The target is a YHS domain-containing (seleno)protein from Hyphomicrobiales, and the binder is a nanobody, a single antibody domain that reaches its target mainly through three loops, CDR1, CDR2 and CDR3. Residues are numbered sequentially along each chain as shown.

Target sequence: MLPVSVDSEKIAIQGYDTVAYFTDGKAVKGSSAFESKWMGSRWQFANAEHRDMFTQNPDAYAPRFGGYCVMAMVNGEIFRANPLAWVIIDGKLYLNSAPGDAVAFQRRSAEYIQKAEETWKAVNQ

Starting binder sequence: QVQLVESGGGLVQAGGSLRLSCAASGSLSKILRMGWYRQAPGKQRELVAAIVITGDINYADSVKGRFTLSRDNAKNTVYLQMNSLKPEDTAVYYCNVSLREQYWGQGTQVTVSS

Modelled complex:
């Protein structure tokens, strides 16, 4: 199983609060004061409420494809994402490496999600 | 432990053709992408052609219509047929294989004389 995209300290998604994408509609940096451990990774949140929401249902708030760049995944590459290049489609969080990739992804998201799933399944076999 | 064996480079006159091959072996998981990049002196390495596990083949605009990438899945080998070669195609061509990590060949020189 490919691990979640983490830094050298095992902090997921550069410490950004993944619940905030859903509740606040923006990228918000979390802190070590509010952490949850999931999938061998440290997930940081802006407040205790977001941490508790994540802990209760991590799959609802974690980015798809381990938090790697989804357009790189489409192209058969495992590549680190930029937490500022985010989009929510049908209740699921996707990350890209740059805002331009997020725009391209949204134009044909159903197709790109299907292709990313093929790569994701292959790398996890 | 992935091994890449490249072949097919050389010297050719403008308008000519070359065929590159790259075979991957070793501890292979499913190959996510396989293809070729090139690097000319003083320039950054750039994509030439790659086939993705989805079946898509991506070409650089500068080679589209002249180069054709094909794959032999049984041999984990890709072939780059390079037709209508131009002096601008002169570069070291590198095989690239993407698994969880990327692997690179040693490179093969392609020189196109005018």
């Amino acid at each position: 199983m490919l691990p979640v995209s983490v830094d050298s300290e095992k902090i997921a998604i550069q410490g950004y609060d993944t619940v905030a994408y859903f509740t606040d509609g923006k990228a918000v940096k979390g802190s070590s004061a509010f952490e949850s451990k999931w999938m061998g990774s440290r997930w940081q949140f802006a407040n205790a409420e977001h941490r508790d929401m994540f802990t209760q249902n991590p799959d609802a708030y974690a980015p798809r494809f381990g938090g790697y760049c989804v357009m790189a995944m489409v192209n058969g590459e495992i590549f680190r994402a930029n937490p500022l290049a985010w989009v929510i489609i049908d209740g699921k969080l996707y990350l890209n490496s740059a805002p331009g990739d997020a725009v391209a992804f949204q134009r044909r998201s159903a197709e790109y999600i299907q292709k990313a799933e093929e790569t994701w399944k292959a790398v996890n076999q | 432990q992935v091994q890449l064996v490249e072949s097919g480079g050389g010297l050719v006159q403008a308008g000519g053709s070359l065929r590159l091959s790259c075979a991957a072996s070793g501890s292979l998981s499913k190959i996510l992408r396989m293809g070729w990049y090139r690097q000319a002196p003083g320039k950054q390495r750039e994509l030439v052609a790659a086939i993705v596990i989805t079946g898509d083949i991506n070409y650089a605009d500068s080679v589209k219509g002249r180069f054709t990438l094909s794959r032999d899945n049984a041999k984990n080998t890709v072939y780059l047929q390079m037709n209508s070669l131009k002096p601008e195609d002169t570069a070291v061509y590198y095989c690239n294989v993407s698994l969880r990590e990327q692997y690179w060949g040693q490179g093969t020189q392609v020189t196109v004389s005018s």

The starting design lays all three loops on one patch of the target. From CDR1, Lys30 packs on the target's Ala122, Leu32 fills a mostly non-polar area formed by Gly76, Ile78, Thr119 and Val123, and Arg33 pairs with the acidic Glu77 while also holding the backbone of Asn75. From CDR2, Val52 rests on Asn75, Thr54 touches Lys115 and Glu118, and Asp56 forms a salt bridge with Lys115. From CDR3, Ser98 hydrogen-bonds to the backbone of Gly76, Arg100 reaches Leu2 and Val123, and Gln102 hydrogen-bonds to Glu77.

Every structure and every effect below is computed by a prediction model, not measured, and real binding may differ. Each round makes one or more swaps in the reference, the best design so far. Try to answer each problem before reading its solution.

Problem: The first round is K30S/L32I/V52I. In the binder, Lys30 packs on the target's Ala122, Leu32 on Gly76, Ile78, Thr119 and Val123, and Val52 on Asn75. What happens to binding in the K30S/L32I/V52I variant?

Solution: It likely goes down, by a large margin, and the starting design remains the reference. The model no longer places any of the three new side chains reliably. Serine is much shorter than lysine and carries no charge, which may cost contact near Ala122, but the three swaps can't be separated.

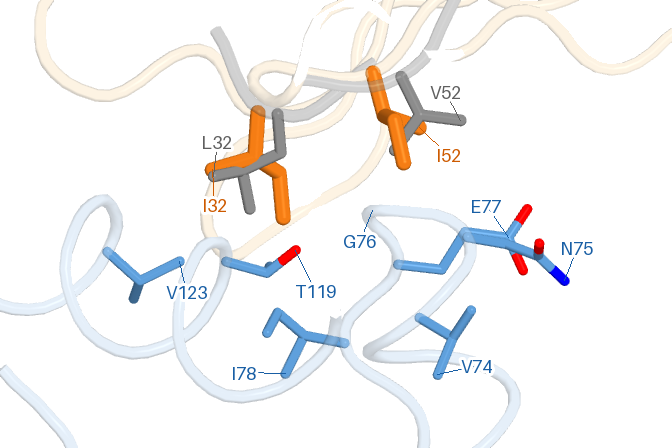
L32I and V52I near the target's Asn75, Gly76, Ile78, Thr119 and Val123, with the old side chains gray, the new ones orange and the target's residues blue. Dashes in these pictures mark polar contacts in a single prediction; only those that persist from model to model count as bonds in the text.

Problem: Next comes V52L/L99V. Val52, in CDR2, packs on the target's Asn75, while Leu99, in CDR3, only grazes Ile78. In which direction does V52L/L99V push binding?

Solution: Downward, the model predicts, and far; the reference is unchanged. Leu52 still packs on Asn75 and Val99 still grazes Ile78. Around them, Thr54 loses Lys115 and Arg100 loses Leu2, while Lys30 trades its packing on Ala122 for a hydrogen bond to that residue's backbone. Arg33 gains packing on Glu77, and Ile53 on Ala122. With gains and losses this mixed, the contacts don't explain so large a drop.

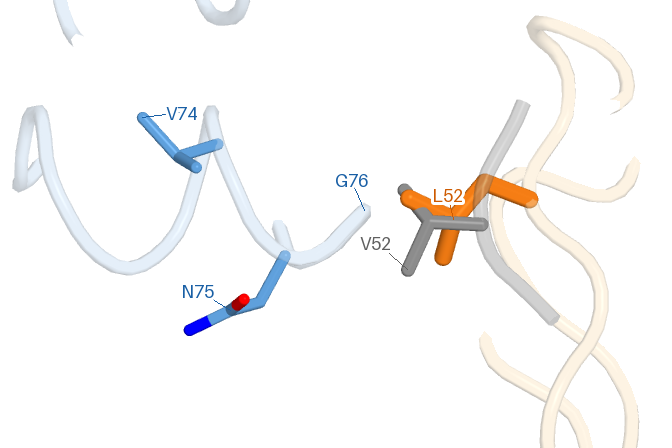
V52L beside the target's Val74, Asn75 and Gly76.

Problem: This round pairs D56N/R100Y. Asp56, in CDR2, forms a salt bridge with the target's Lys115. Arg100, in CDR3, packs on Leu2 and Val123 and hydrogen-bonds to the backbone of Val123. Does the D56N/R100Y variant weaken or strengthen the association of the binder with the target?

Solution: It weakens it, by prediction, and severely, so the reference stays. Neither new residue gets a dependable position. Asparagine has no charge to offer Lys115, so losing the salt bridge is a plausible part of the cost, though R100Y may matter as much.

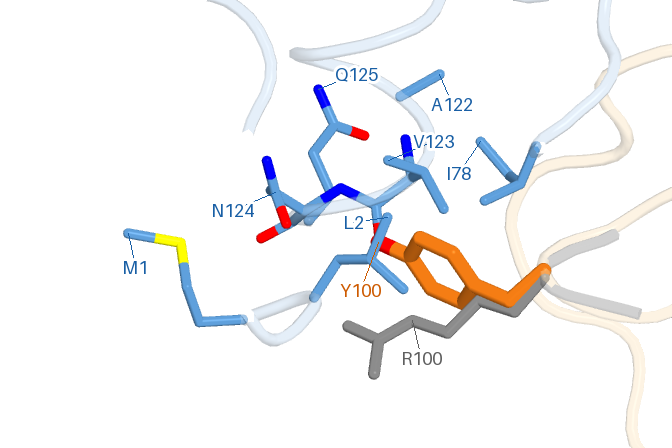
R100Y laid onto the earlier design's pose, near the target's Leu2, Ile78, Ala122 and Val123.

Problem: Now consider R33Y/V52H. Arg33, in CDR1, hydrogen-bonds to the backbone of the target's Asn75, packs on Gly76 and forms a salt bridge with Glu77. Val52 packs on Asn75. What happens to binding in the R33Y/V52H variant?

Solution: It likely goes down, again by a lot, and the reference is kept. The model can't fix either new side chain against the target with any confidence. Tyrosine lacks the positive charge that answers Glu77, which probably hurts, but V52H changes at the same time.

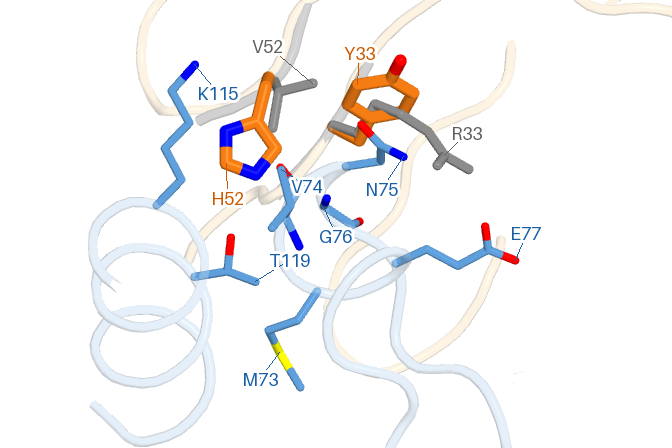
R33Y and V52H laid onto the earlier design's pose, near the target's Asn75, Gly76 and Glu77.

Problem: Take R33K/T54I/S98R. Arg33 makes the contacts just described, Thr54 packs on the target's Lys115 and Glu118, and Ser98 hydrogen-bonds to the backbone of Gly76. In which direction does R33K/T54I/S98R push binding?

Solution: Downward, and steeply, according to the prediction; the reference does not move. No trustworthy contacts emerge for the three new residues. Lysine keeps the positive charge at 33, so charge loss there can't be the reason. A long arginine in place of small Ser98 may be hard to fit, but this round can't isolate it.

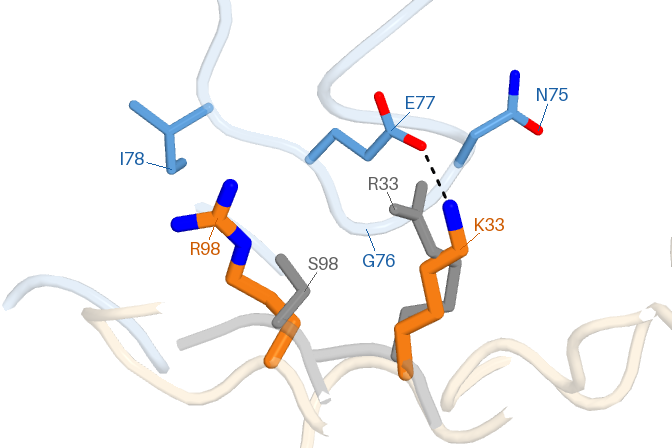
R33K and S98R near the target's Asn75, Gly76, Glu77 and Ile78.

Problem: A smaller set follows, K30S/S98R. Lys30 packs on the target's Ala122, and Ser98 hydrogen-bonds to the backbone of Gly76. Does the K30S/S98R variant weaken or strengthen the association of the binder with the target?

Solution: The model expects it to weaken the association greatly, and the reference holds. Both new side chains are left without a reliable placement. The likely costs are lost reach at 30 and added bulk and charge at 98, in unknown proportion.

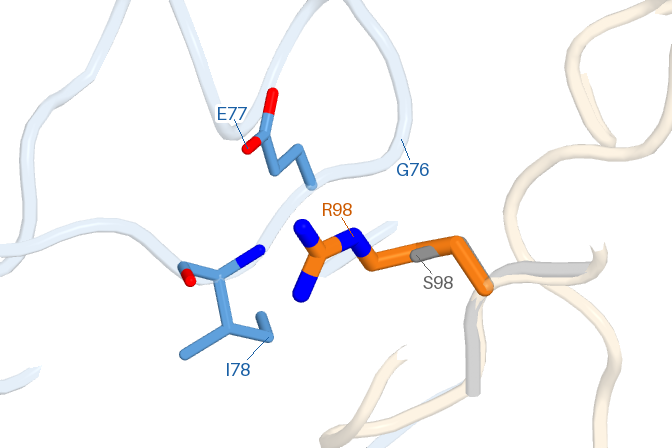
S98R laid onto the earlier design's pose, near the target's Gly76, Glu77 and Ile78.

Problem: The same pair returns with a third swap, K30S/S98R/Q102R. Gln102, in CDR3, hydrogen-bonds to the target's Glu77; Lys30 and Ser98 touch Ala122 and the Gly76 backbone as before. What happens to binding in the K30S/S98R/Q102R variant?

Solution: It likely goes down, once more by a wide margin, so the reference survives. An arginine at 102 could in principle pair with acidic Glu77, yet the model shows no dependable contact for it here. Whatever it might offer, it doesn't rescue the other two swaps.

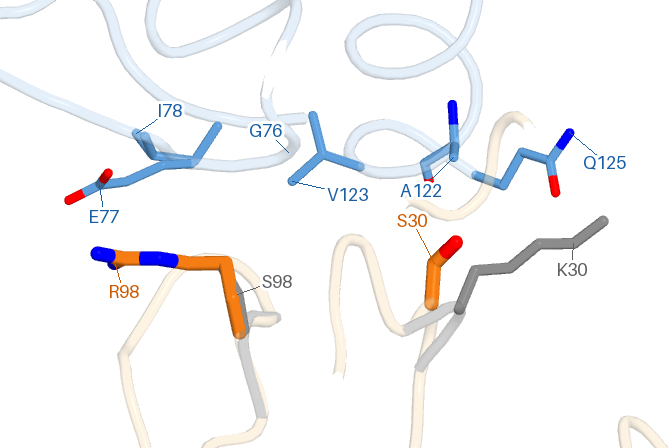
K30S and S98R laid onto the earlier design's pose, near the target's Gly76, Glu77, Ala122 and Val123.

Problem: Two CDR3 positions change in S98N/Q102R. Ser98 hydrogen-bonds to the backbone of the target's Gly76, and Gln102 to Glu77. In which direction does S98N/Q102R push binding?

Solution: Upward, the model predicts, and this variant becomes the reference. Asn98 keeps the hydrogen bond to the Gly76 backbone, and Arg102 now forms a salt bridge with Glu77, while Arg100 gives up its packing on Leu2. Opposite charges at 102 and Glu77 may explain the gain, though Asn98 could share the credit.

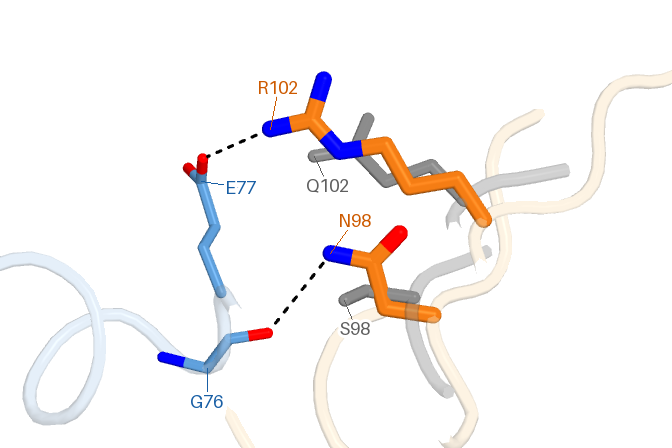
S98N and Q102R beside the target's Gly76 and Glu77.

Problem: From the new reference, the next round tries R100L/E101F. Arg100 packs on the target's Val123, while its neighbor Glu101 has no steady contact with the target. Does the R100L/E101F variant weaken or strengthen the association of the binder with the target?

Solution: It weakens it, by prediction, clearly but less drastically than most losses so far. The reference stays. Leu100 packs on Leu2 instead of Val123, and Phe101 still finds no steady partner. Leucine is shorter than arginine and uncharged, which may be why the hold on Val123 goes.

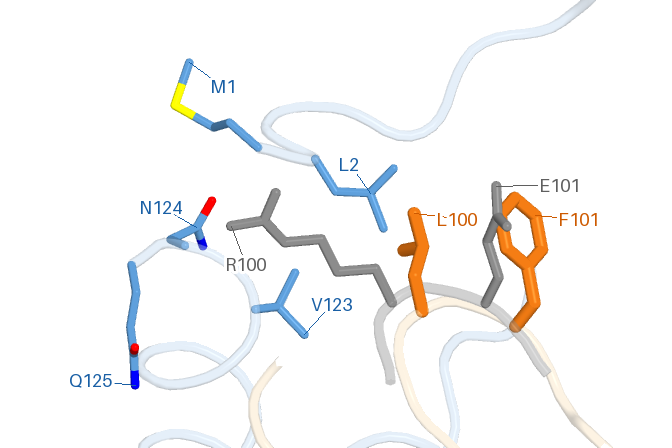
R100L and E101F near the target's Leu2, Val123, Asn124 and Gln125.

Problem: This round is T54V/N98E/E101N. Thr54 packs on the target's Lys115 and Glu118, Asn98 hydrogen-bonds to the backbone of Gly76, and Glu101 has no steady contact. What happens to binding in the T54V/N98E/E101N variant?

Solution: It likely goes down a long way, and the reference is retained. None of the three replacements is positioned confidently. Glutamate at 98 puts a negative charge in the area of the target's Glu77, so repulsion is one possible reason, with the other swaps still in play.

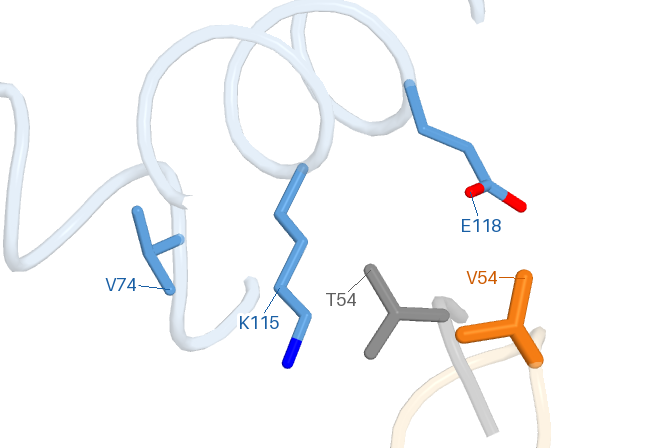
T54V laid onto the earlier design's pose, near the target's Val74, Lys115 and Glu118.

Problem: Two aromatic residues arrive in V52Y/R100F. Val52 packs on the target's Asn75 and Arg100 on Val123. In which direction does V52Y/R100F push binding?

Solution: Downward, and far, in the model's estimate; the reference is untouched. The contacts of both rings remain unresolved. Tyrosine is much larger than valine and may not fit the space beside Asn75, but R100F also removes a charge, and the two can't be told apart.

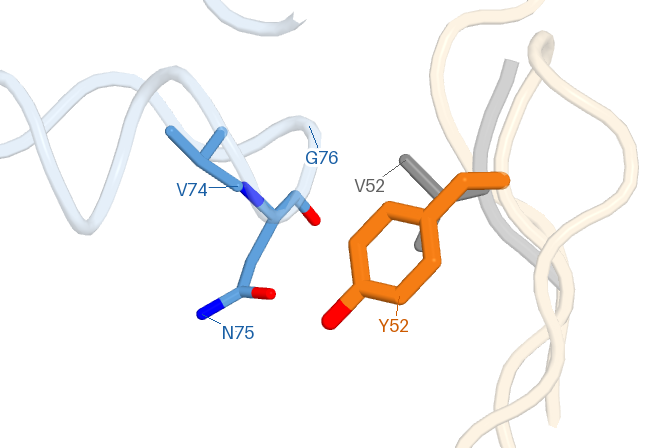
V52Y laid onto the earlier design's pose, near the target's Val74, Asn75 and Gly76.

Problem: Three non-polar residues are exchanged for others in L32V/V52M/I53L. Leu32 packs on the target's Gly76, Ile78, Thr119 and Val123, Val52 on Asn75, and Ile53 on Thr119. Does the L32V/V52M/I53L variant weaken or strengthen the association of the binder with the target?

Solution: The prediction is that it weakens the association heavily, so the reference remains. No reliable contacts are left at the three positions. All the new residues are still non-polar, so polarity isn't the issue; changed size and shape may be.

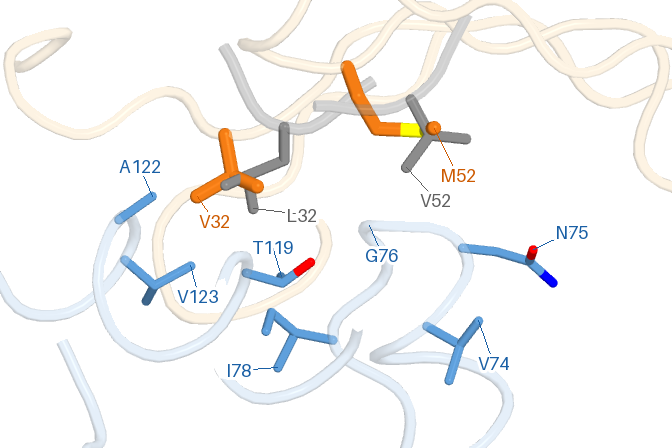
L32V and V52M near the target's Asn75, Gly76, Ile78, Thr119 and Val123.

Problem: Now try L32I/I53H. Leu32 packs on the target's Gly76, Ile78, Thr119 and Val123, and Ile53 packs on Thr119. What happens to binding in the L32I/I53H variant?

Solution: It likely stays put, and the reference is not replaced. Ile32 keeps Gly76 and Val123 but loses Ile78 and Thr119. His53 packs on Glu118 and hydrogen-bonds to Thr119, while Thr54 loses its packing on Lys115. The polar contacts gained by histidine may roughly offset the packing lost elsewhere.

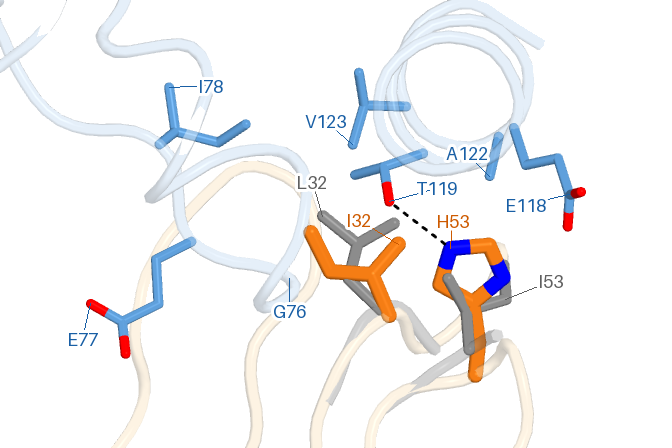
L32I and I53H near the target's Gly76, Ile78, Glu118, Thr119 and Val123.

Problem: Neighboring CDR3 residues change in R100Y/E101F. Arg100 packs on the target's Val123, and Glu101 has no steady contact. In which direction does R100Y/E101F push binding?

Solution: Downward, plainly though not dramatically, if the model is right. The reference stands. Tyr100 packs on Leu2 and Ile78 rather than Val123, and Phe101 remains without a steady contact. The ring does find non-polar neighbors, but that apparently doesn't make up for losing arginine's charge and reach.

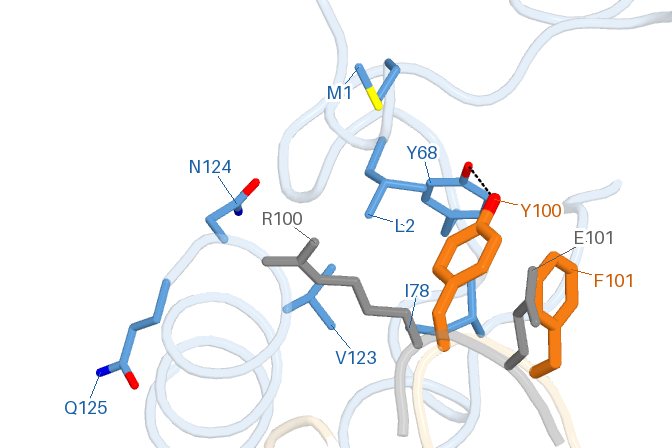
R100Y and E101F near the target's Leu2, Ile78, Val123 and Asn124.

Problem: Polar residues come in with L32Q/V52N/E101S. Leu32 covers the target's Gly76, Ile78, Thr119 and Val123, Val52 packs on Asn75, and Glu101 touches nothing steadily. Does the L32Q/V52N/E101S variant weaken or strengthen the association of the binder with the target?

Solution: It weakens it, the model suggests, by a large amount, and the reference carries on. The new side chains have no settled place at the interface. Glutamine is a poor match for non-polar Ile78 and Val123, a likely contributor among three simultaneous changes.

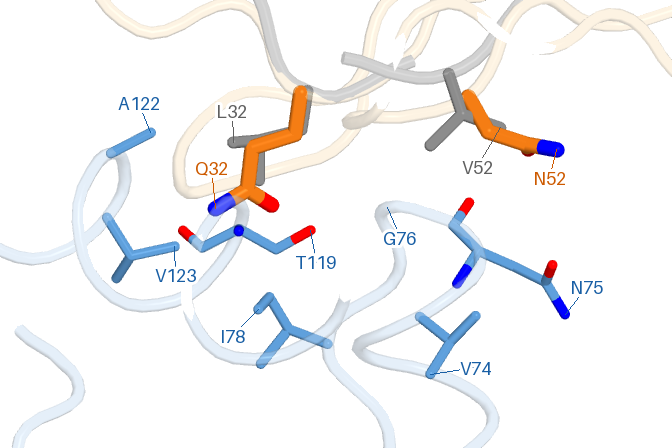
L32Q and V52N laid onto the earlier design's pose, near the target's Asn75, Gly76, Ile78, Thr119 and Val123.

Problem: Consider D56E/R100Y. Asp56 forms a salt bridge with the target's Lys115, and Arg100 packs on Val123. What happens to binding in the D56E/R100Y variant?

Solution: It likely goes down sharply, and the reference is kept. Glu56 preserves the salt bridge with Lys115, as its negative charge would allow. Tyr100 only skims Ile78 and Val123. That weak contact may be part of the loss, though glutamate's extra length can't be ruled out.

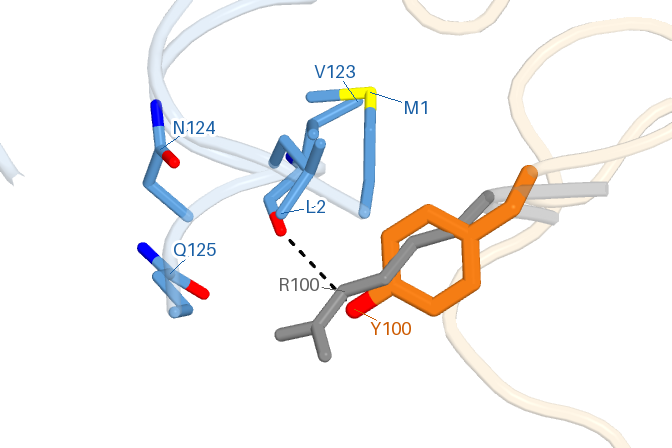
R100Y near the target's Leu2, Val123, Asn124 and Gln125.

Problem: One swap in each loop makes S29G/T54H/L99M. Thr54 packs on the target's Lys115 and Glu118, while Ser29 and Leu99 have no steady contact. In which direction does S29G/T54H/L99M push binding?

Solution: Upward, by prediction, and this variant becomes the reference. His54 hydrogen-bonds to the backbone of the target's Val74 and keeps packing on Lys115, though it leaves Glu118. Met99 brushes Ile78, Gly29 touches nothing steadily, Arg100 regains Leu2, and Leu32 loses Ile78. The new polar contact at 54 is a reasonable explanation, but not an isolated one.

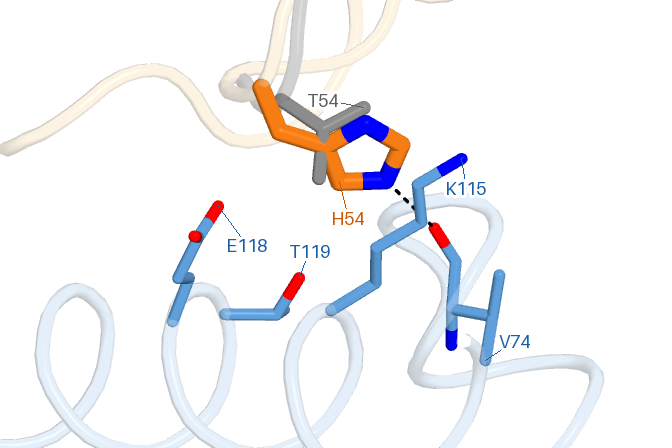
T54H near the target's Val74, Lys115, Glu118 and Thr119.

Problem: This round swaps L32I/H54N. Leu32 now packs on the target's Gly76, Thr119, Ala122 and Val123, and His54 hydrogen-bonds to the backbone of Val74 and packs on Lys115. Does the L32I/H54N variant weaken or strengthen the association of the binder with the target?

Solution: It strengthens it, the model predicts, and the reference moves to this variant. Ile32 packs on Gly76, Ile78, Thr119 and Val123, regaining Ile78 and giving up Ala122. Asn54 keeps both of histidine's contacts, as a smaller side chain that is still polar. Contacts this similar don't fully explain the improvement.

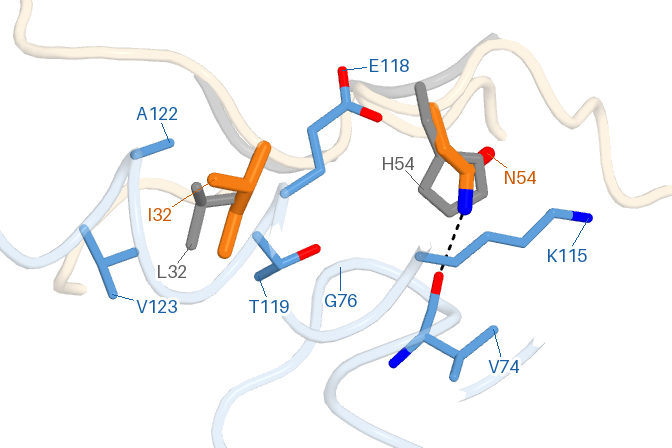
L32I and H54N near the target's Val74, Gly76, Lys115, Thr119 and Val123.

Problem: The last round is K30R/N98F. Lys30 packs on the target's Ala122 and Gln125, and Asn98 hydrogen-bonds to the backbone of Gly76. What happens to binding in the K30R/N98F variant?

Solution: It likely goes down, and by a great deal, so the reference is final. Neither new residue is placed with confidence. Phenylalanine's side chain can't form asparagine's hydrogen bond to Gly76, a probable cost, while arginine at 30 keeps the charge but may not fit as lysine does.

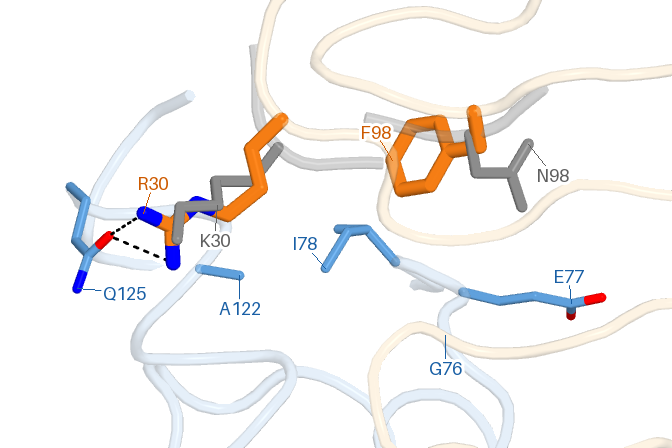
K30R and N98F near the target's Gly76, Glu77, Ala122 and Gln125.

The overall best is therefore the L32I/H54N variant, predicted to bind far better than the starting design. It differs from that design by S29G, L32I, T54N, S98N, L99M and Q102R.

Final binder sequence: QVQLVESGGGLVQAGGSLRLSCAASGSLGKIIRMGWYRQAPGKQRELVAAIVINGDINYADSVKGRFTLSRDNAKNTVYLQMNSLKPEDTAVYYCNVNMRERYWGQGTQVTVSS

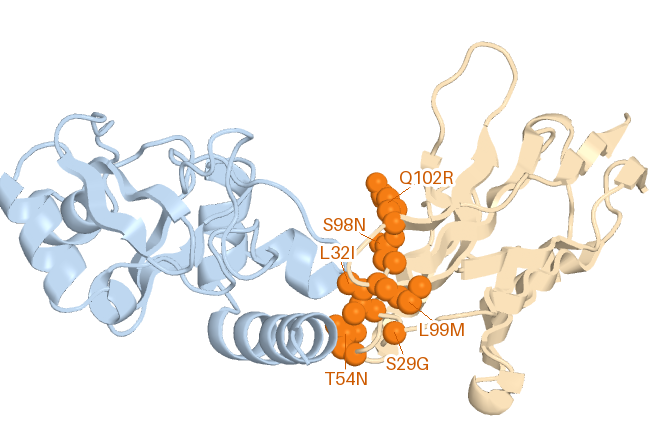
The whole final complex, with the target pale blue, the binder pale orange, and the side chains that differ from the starting design shown as orange spheres.

What does this target want from a binder? The predictions favor a non-polar side chain at 32, over Gly76, Ile78, Thr119 and Val123. Isoleucine serves in the final design, although it also appears in a failed combination, and the sets containing valine or glutamine fall far. At 33, keep arginine for Glu77 and the Asn75 backbone; the sets with tyrosine or lysine both lose heavily. At 52, keep valine against Asn75, since every combination that replaces it, with larger non-polar, aromatic or polar residues, drops sharply.

At 54, a polar side chain that reaches the Val74 backbone and Lys115 looks best: histidine and then asparagine appear in improved designs, isoleucine and valine only in poor ones. At 56, keep aspartate for Lys115; asparagine and glutamate are each tried only alongside R100Y, so their own effects stay uncertain. At 98, favor a modest polar residue that can bond to the Gly76 backbone, and avoid arginine, glutamate and phenylalanine.

Keep lysine at 30, near Ala122 and Gln125, and arginine at 100, near Val123, where leucine, tyrosine and phenylalanine all accompany losses. Arginine at 102 arrives with a gain and a salt bridge to Glu77, but that contact is not among those of the final interface, so its lasting value is unclear. Most of these swaps come in groups, so treat each preference as a predicted tendency to be tested one position at a time.